Side-chain variation in a minibinder against a bacterial alpha-N-acetylgalactosaminidase

The target, a bacterial alpha-N-acetylgalactosaminidase, has the sequence: MDRVRVAVVGLGFGGEFVPIYRAWDSTECVAVCRRDRDKLNRFADEFGIPKRYADYREMLKDPDIDAVHINSDLESHAWMAIEALKAGKHVASTVTMAMTMEECEEIVRLEHETGKVYMMMETAVYTREFLYFKKLCDEGKIGRLQFVRGSHQQNMSLPGWPSYWYGLPPMWYPTHAIAPLSEILRRPVKRVRCLGSGRIRDEYQVRYGSPFAAESAQLEFLNSDVAGEATRTLFDTIRQYRESFDFYGTEGSFEWEQLAGEHPVLFTGFEDATRVRVPDTDHMLPPQIAKFSLEHQIIDDQHVSFIQGSGHGGSHPHMVHEWISAILEGRPAHVSARVAANWTVAGLLAHESAMLGGEVLDMPDWALF

The starting minibinder, 68 residues long, has the sequence: MFELLRARRDNPKALKRLLFGLEHIDDRDPEDHFPDRDPGTIAGLTPEQREEAIELAKRLIAEVEAQQ

The predicted pose of the binder on its target:
């Protein structure tokens, strides 16, 4: 297989990926899928996509599709991934992997049994800041990590959002806060404890039974003496959207900026702190898709990010690159089903812990990598 | 978004692609995943700001095409 024929499912956020698949010689965007036929046709016409499907299960029967990239609503990620794997397709899924532990376990089992490549497309471990910090760690400039902290701050109390957001337990959408911690340590989450905080409106508590506006977890990692903290705020908090991380090591520490437009801070001594202009990561990518990672994009009609602006810190082409390379090389992707399950189940158990008043809960063995 | 439109003021194809997103991508559609109000996203615009962005895109397209 020299070229992966991709179908993109869901054309809101998922529309950002179609130009990337069209630009790279190792891929072809052969199909797009969404239920609203007028929106489907308009999108496929705009981007010149040869096949368009209103029915996902009918699309899975197409032998000309090798792989599917799922960008649908939260509740459908898992069943769509399960059906695609059973149909012999490789899978990329936007976050989160699933809303239940049983669905995570099923996807892990299916990836193994089918030999197909599953990847959860976790933007947080491919941002310019994270890749820069990872490079500092690899170069020995941080020394041993002593403590890792992450937060994902969001306010979904505003009206007009899809109803599956209302009352969502904050840690059921955990991976933007948890994944960078596990990734930088190169260790799975082993054990969690979590406190829930605040209280959302009673009508928001009906769907999922959670009273919490925010959840704050303490994490233990397998075969590591480093602890972590992960905090998710989701409702009724006045704070701009932010994914933020603080990493503390024996030779250096690194803290994400507080506001968009500022720079993260590198500490290399007690009185040595420097705001760092984080470089672009385009040199890490195939030339045909490298432009999608640029902070100040040089735009032609093939390389325009038209929905999300900056492409989540330049992460989009990196995730595509890793998933497609894993398929072509016949290896697991970086964020394989087992890795994705670890980060997702950690959040599911964190919410369970919060509902129990902070009980310490162990990760199941099948979700350890 | 407004900065992105202005940065593309001399490229009508890029401006038309951005206008397509502003006019035809429903950032609140319940069947699609929309991760949040990242700065510069369509979801980060109020309805009034979205209309202003559409008008800016149309004006910039007209200006660049009139120069050709």
């Amino acid at each position: 297989m020299d070229r992966v024929r991709v179908a993109v499912v869901g054309l809101g956020f998922g529309g950002e990926f179609v130009p990337i698949y069209r630009a790279w010689d190792s891929t072809e965007c052969v199909a797009v899928c969404r239920r609203d036929r007028d929106k489907l046709n308009r999108f496929a016409d705009e981007f010149g996509i040869p096949k368009r499907y209103a029915d996902y299960r009918e699309m899975l029967k197409d032998p000309d599709i090798d792989a599917v990239h799922i960008n649908s609503d939260l509740e459908s990620h898992a069943w769509m991934a399960i059906e695609a794997l059973k149909a012999g397709k490789h899978v990329a899924s936007t976050v989160t992997m699933a809303m239940t532990m049983e669905e995570c376990e099923e996807i892990v089992r299916l990836e193994h049994e089918t030999g197909k490549v599953y990847m959860m497309m976790e933007t947080a471990v491919y941002t310019r800041e994270f890749l820069y910090f990872k490079k500092l760690c690899d170069e020995g400039k941080i020394g041993r990590l002593q403590f890792v902290r992450g937060s994902h701050q969001q306010n979904m109390s505003l009206p007009g959002w899809p109803s599956y957001w209302y009352g969502l337990p904050p840690m059921w959408y955990p991976t933007h806060a948890i994944a960078p911690l596990s990734e930088i340590l190169r260790r799975p989450v082993k054990r969690v404890r979590c406190l829930g905080s605040g209280r959302i409106r009673d009508e928001y508590q009906v769907r999922y039974g959670s009273p919490f506006a925010a959840e704050s977890a303490q994490l233990e990692f397998l075969n590591s003496d480093v602890a972590g903290e992960a905090t998710r705020t989701l409702f009724d908090t006045i704070r701009q959207y932010r994914e933020s991380f603080d990493f503390y090591g024996t030779e250096g520490s690194f803290e994400w900026e507080q506001l968009a437009g500022e720079h993260p801070v590198l500490f290399t001594g007690f009185e040595d702190a420097t705001r760092v202009r984080v470089p672009d990561t385009d040199h890490m990518l195939p030339p045909q898709i490298a432009k999608f990672s640029l902070e100040h994009q040089i735009i032609d009609d093939q390389h325009v990010s038209f929905i999300q602006g900056s492409g989540h810190g330049g992460s989009h082409p990196h995730m595509v690159h890793e998933w497609i390379s894993a398929i072509l090389e016949g290896r697991p992707a970086h964020v394989s089903a087992r890795v994705a399950a670890n980060w997702t189940v950690a959040g599911l158990l964190a919410h369970e812990s919060a509902m129990l008043g902070g009980e310490v809960l162990d990760m199941p063995d099948w979700a350890l990598f | 978004m407004f900065e992105l439109l202005r940065a593309r003021r001399d490229n009508p194809k890029a401006l038309k692609r951005l206008l397509f997103g502003l006019e035809h991508i429903d950032d609140r559609d319940p069947e699609d995943h929309f991760p949040d109000r990242d700065p510069g996203t369509i979801a980060g615009l109020t309805p009034e700001q979205r209309e202003e962005a559409i008008e800016l895109a149309k004006r910039l397209i007209a200006e660049v095409e009139a120069q050709q």

The site combines a target helix bearing Lys39, Arg42, Phe43, Glu46 and Phe47 with several loops. The binder's second helix lies against this helix and target Val304 and Phe306, its first helix reaches target Ile299, and a long binder loop runs past target Arg34, Tyr164 and Ile307. All structures and outcomes here come from prediction, and none has been measured. Each candidate is made from, and compared with, the best design so far, called the incumbent. Mutations always refer to the binder.

Asp38 to Leu, in the long loop, scores far below the starting design. The aspartate only grazes target Tyr241, Gln308 and Ser310, and the mutant cannot be placed reliably, so the contacts do not explain the loss.

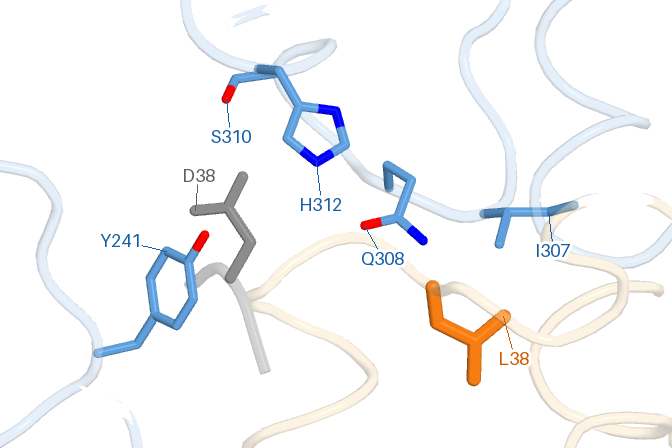
Asp38 to Leu, laid onto the earlier pose near target Tyr241, Gln308 and Ser310, with the old side chain gray, the new one orange and target residues blue. The close-ups each come from a single predicted structure, whose polar contacts are dashed; some don't hold up in repeat predictions, and the text doesn't count them.

Arg17 to Leu, in the second helix, scores below the incumbent. The arginine forms a salt bridge with target Glu46, hydrogen-bonds to the backbone of target Asp301 and rests against target Phe47, Val304 and Phe306. Leucine can make neither polar interaction, which may be why its binding mode is uncertain.

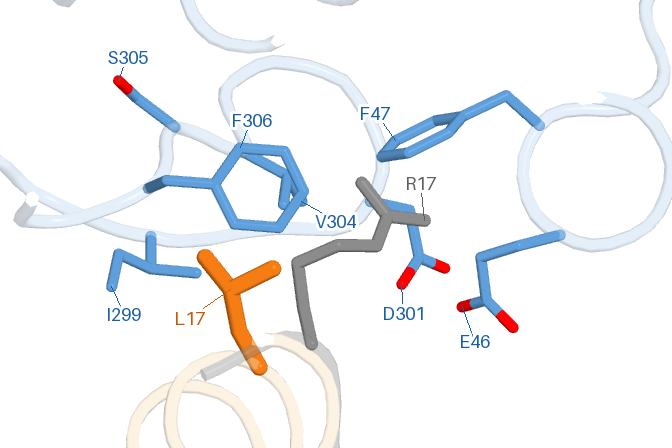
Arg17 to Leu among target Glu46, Phe47, Asp301, Val304 and Phe306.

A candidate combining Arg8 to Tyr in the first helix with Asp27 to Pro in the loop scores above the incumbent and replaces it. Tyr8 keeps the contact with target Ile299 and adds a hydrogen bond to the backbone of target Gln297. Position 27 hardly meets the target in either form, though proline may stiffen the loop. Either mutation could account for the gain.

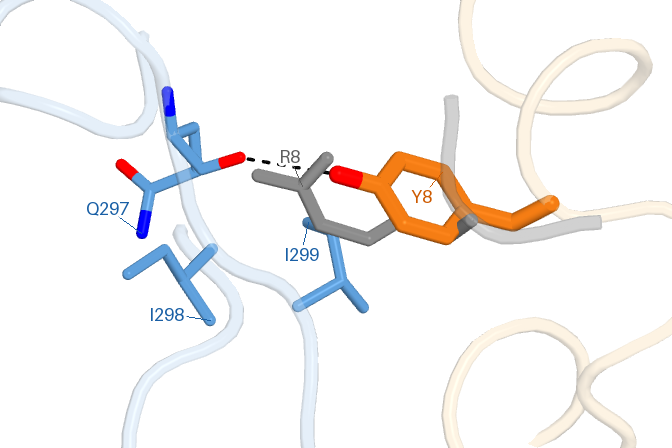
Arg8 to Tyr beside target Gln297, Ile298 and Ile299.

With Leu18 to Val in the second helix and Asp32 to Asn in the loop, the design scores below the new incumbent. Leu18 leans on target Val304, while Asp32 pairs with target Arg34 and hydrogen-bonds to the target backbone at Leu11 and Gly12. No dependable pose emerges, and either the shorter side chain or the lost charge could be responsible.

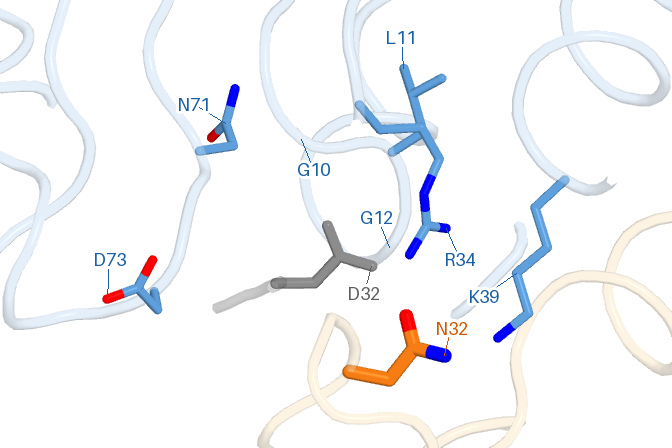
Asp32 to Asn, laid onto the earlier pose near target Leu11, Gly12 and Arg34.

The loop mutations Asp26 to Tyr and Pro30 to Asn together score far below the incumbent. In that design, Asp26 only brushes target Lys39, and Pro30 skims target Asp73, Pro162 and Tyr164. Such light contacts explain little, and the mutant's placement is uncertain; a disturbed loop shape is one possibility.

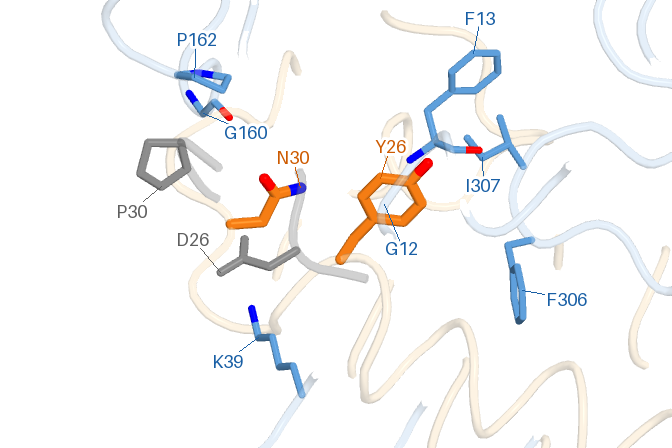
Asp26 to Tyr and Pro30 to Asn, laid onto the earlier pose near target Lys39, Pro162 and Phe306.

His24 to Tyr, in the second helix, scores above the incumbent and is carried forward. The histidine has no stable partner, whereas tyrosine settles against target Leu11, Lys39, Arg42 and Phe43 and forms hydrogen bonds with target Arg34 and Lys39. Its larger ring and polar tip appear to suit a patch that mixes nonpolar surface with basic groups. Binder Arg37 also gains a hydrogen bond to the backbone of target Gly160.

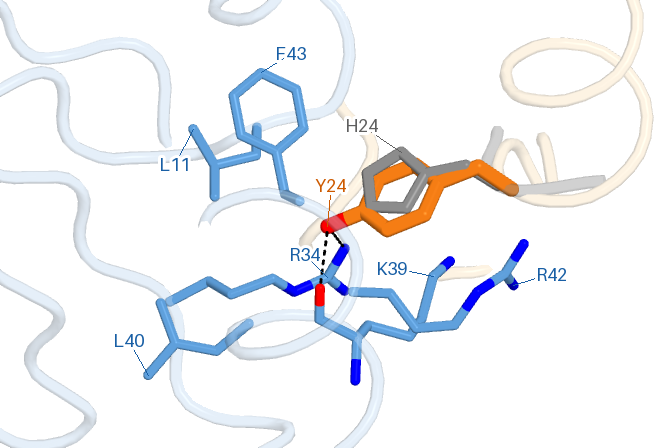
His24 to Tyr among target Leu11, Arg34, Lys39, Arg42 and Phe43.

Pairing Tyr8 to Phe with Tyr24's helical neighbour change, Phe20 to Lys, gives a candidate that scores far below the incumbent. Phe8 still touches target Ile299 but loses the tyrosine's hydrogen bond to that residue's backbone and its contact with target Val304. Lys20 forms a salt bridge with target Glu46 but gives up the ring's packing against target Arg42 and Phe43. The new charge pair apparently cannot offset these losses.

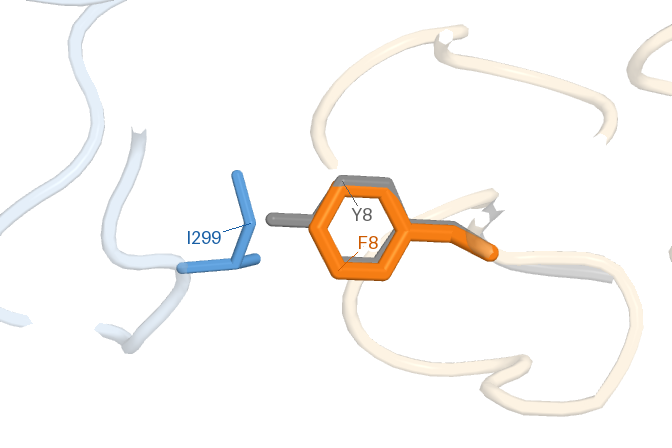
Tyr8 to Phe beside target Ile299, with the old binder laid onto the new pose.

Phe20 to Asn with the loop mutation Arg37 to Ser also scores far below the incumbent. Asn20 makes no lasting contact with the target. Ser37 stays against target Trp161 but lacks the arginine's hydrogen bonds to the target backbone at Pro159 and Gly160. Binder Tyr24 loses hydrogen bonds too, so the cost may be spread over several positions.

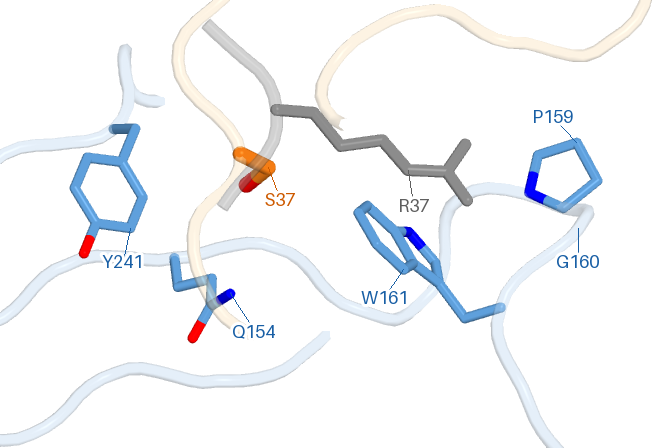
Arg37 to Ser near target Pro159, Gly160 and Trp161.

Tyr8 to Ala scores above the incumbent and takes its place. Alanine gives up the hydrogen bond to target Ile299 and the packing on target Val304, retaining only a glancing contact with the former. Meanwhile binder Leu4 comes to rest on target Val304, and binder Lys13 on target Asp301. A small residue here may let the helices seat more favorably.

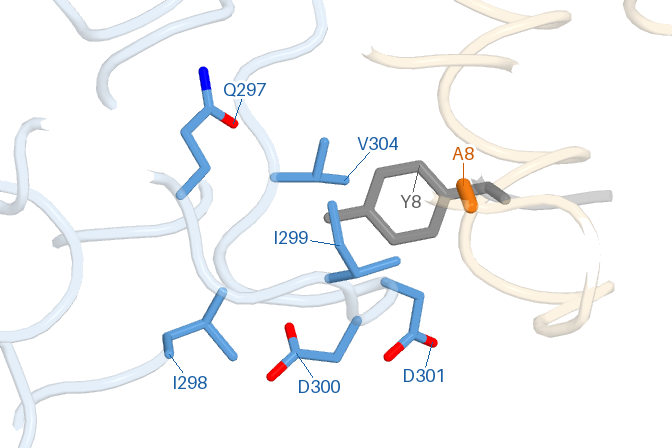
Tyr8 to Ala near target Ile299, Asp301 and Val304.

On its own, Phe20 to Tyr scores far below the incumbent. The tyrosine hydrogen-bonds to the backbone of target Phe43 and still meets target Glu46, but no longer packs against target Arg42 and Phe43. Accommodating the added hydroxyl probably shifts the ring out of a close nonpolar fit.

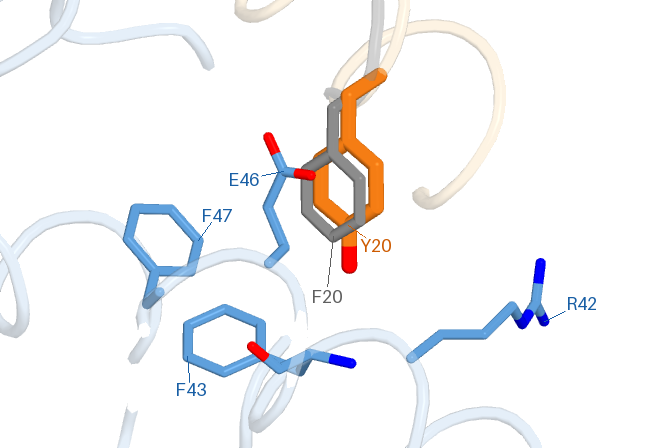
Phe20 to Tyr against target Arg42, Phe43, Glu46 and Phe47.

The candidate carrying Asp29 to Trp in the loop scores below the incumbent. Salt bridges with target Arg34 and Lys39 give way to a faint contact with the lysine, and nearby binder residues lose interactions. This basic patch seems better served by a small acid than by a bulky neutral ring.

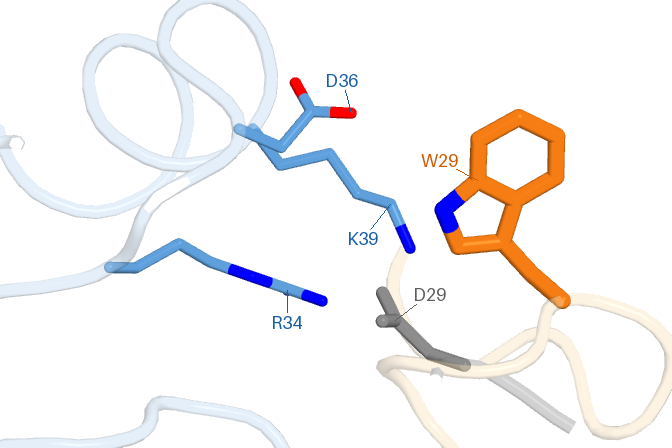
Asp29 to Trp near target Arg34, Asp36 and Lys39.

Phe20 to Ala and Glu23 to Arg, both in the second helix, jointly score far below the incumbent. Of the ring's partners, Ala20 retains only target Glu46. Glu23 lightly touches target Arg42, whereas Arg23 finds no steady partner and may be repelled. Lost packing at position 20 would fit the other variants there, although this pair does not isolate it.

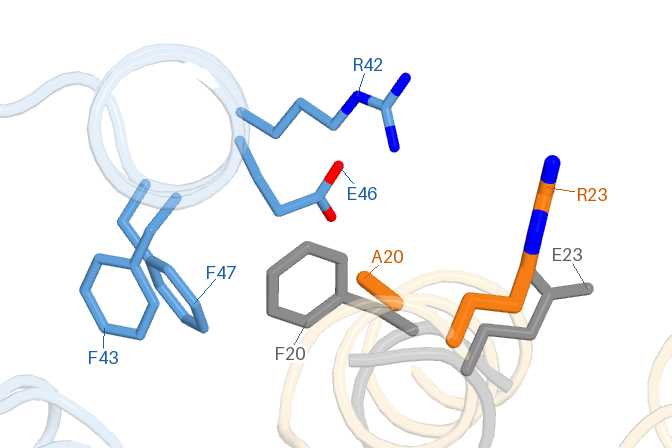
Phe20 to Ala and Glu23 to Arg opposite target Arg42, Phe43 and Glu46.

Ile25 to Phe, at the start of the loop, scores about level with the incumbent and is not kept. The ring retains contact with target Gly12 but not target Ile307. Gains and losses further along the loop appear to cancel.

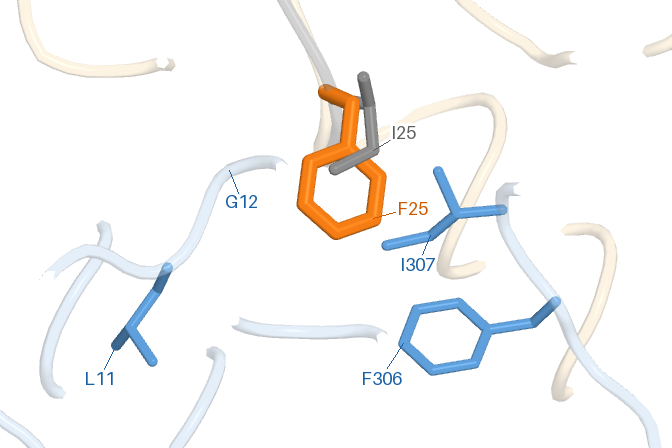
Ile25 to Phe near target Gly12, Phe306 and Ile307.

When Lys13 to Thr accompanies Glu23 to Asp in the second helix, the design scores below the incumbent. Thr13 still meets target Asp301, and Asp23 gains a salt bridge with target Arg42, so the local contacts do not explain the decline. It may reflect packing lost elsewhere, including that of binder Leu4 on target Val304.

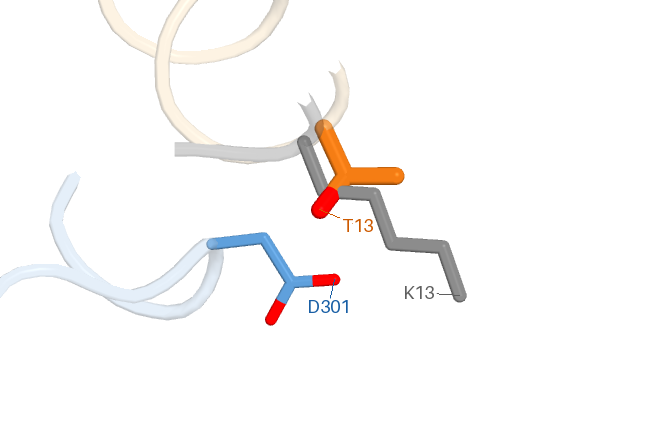
Lys13 to Thr beside target Asp301.

His33 to Asp with Ile42 to Val, both in the loop, scores above the incumbent, and both are retained. His33 contacts target Thr94 and Tyr173 and makes backbone hydrogen bonds with target Phe13 and Asn71. Asp33 instead lies against target Pro162, Tyr164 and Trp165, hydrogen-bonding to both aromatic residues, whose donor groups suit a carboxylate. Val42 preserves the isoleucine's packing and backbone hydrogen bond with target Ile307. The contacts change more at position 33, but neither mutation is tested alone.

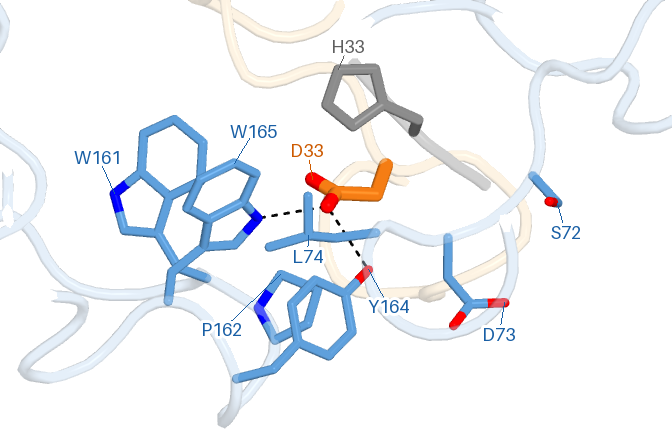
His33 to Asp near target Pro162, Tyr164 and Trp165.

Ala14 to Arg, in the second helix, scores below the incumbent. Alanine sits against target Ile299 and Asp300, while arginine exchanges the latter for target Val304. Binder Asn11 and Arg17 lose hydrogen bonds to the backbone of this target loop, suggesting that the long side chain crowds a close approach.

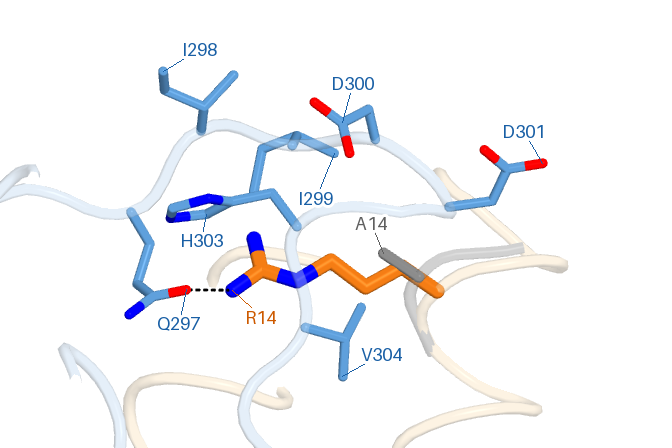
Ala14 to Arg among target Ile299, Asp300, Asp301 and Val304.

The best design overall carries Arg8 to Ala, His24 to Tyr, Asp27 to Pro, His33 to Asp and Ile42 to Val. It scores far above the start, and its interface is predicted with confidence. Its sequence is: MFELLRAARDNPKALKRLLFGLEYIDPRDPEDDFPDRDPGTVAGLTPEQREEAIELAKRLIAEVEAQQ

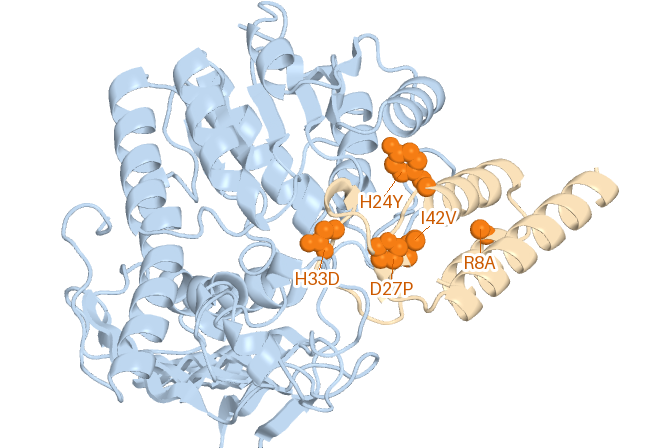
The final complex, with the target pale blue, the binder pale orange and side chains that differ from the start as orange spheres.

Against this target, the predictions favor a second helix that presents phenylalanine at position 20 and tyrosine at 24 to the surface around target Phe43, with arginine at 17 linking target Glu46 to the neighboring loop. They prefer small residues at binder positions 8 and 14, near target Ile299. In the binder's loop, they favor acids facing target Arg34, most clearly Asp29, and they prefer aspartate to leucine at 38. Binder Pro27, Pro30, Asp32, Asp33, Arg37 and Val42 have support only from paired mutations, while position 25 tolerates either isoleucine or phenylalanine. For predicted binding, the changes to avoid are replacing Phe20, even with tyrosine, adding bulk at 14, and trading the charges at 17, 29 or 38 for hydrophobic side chains.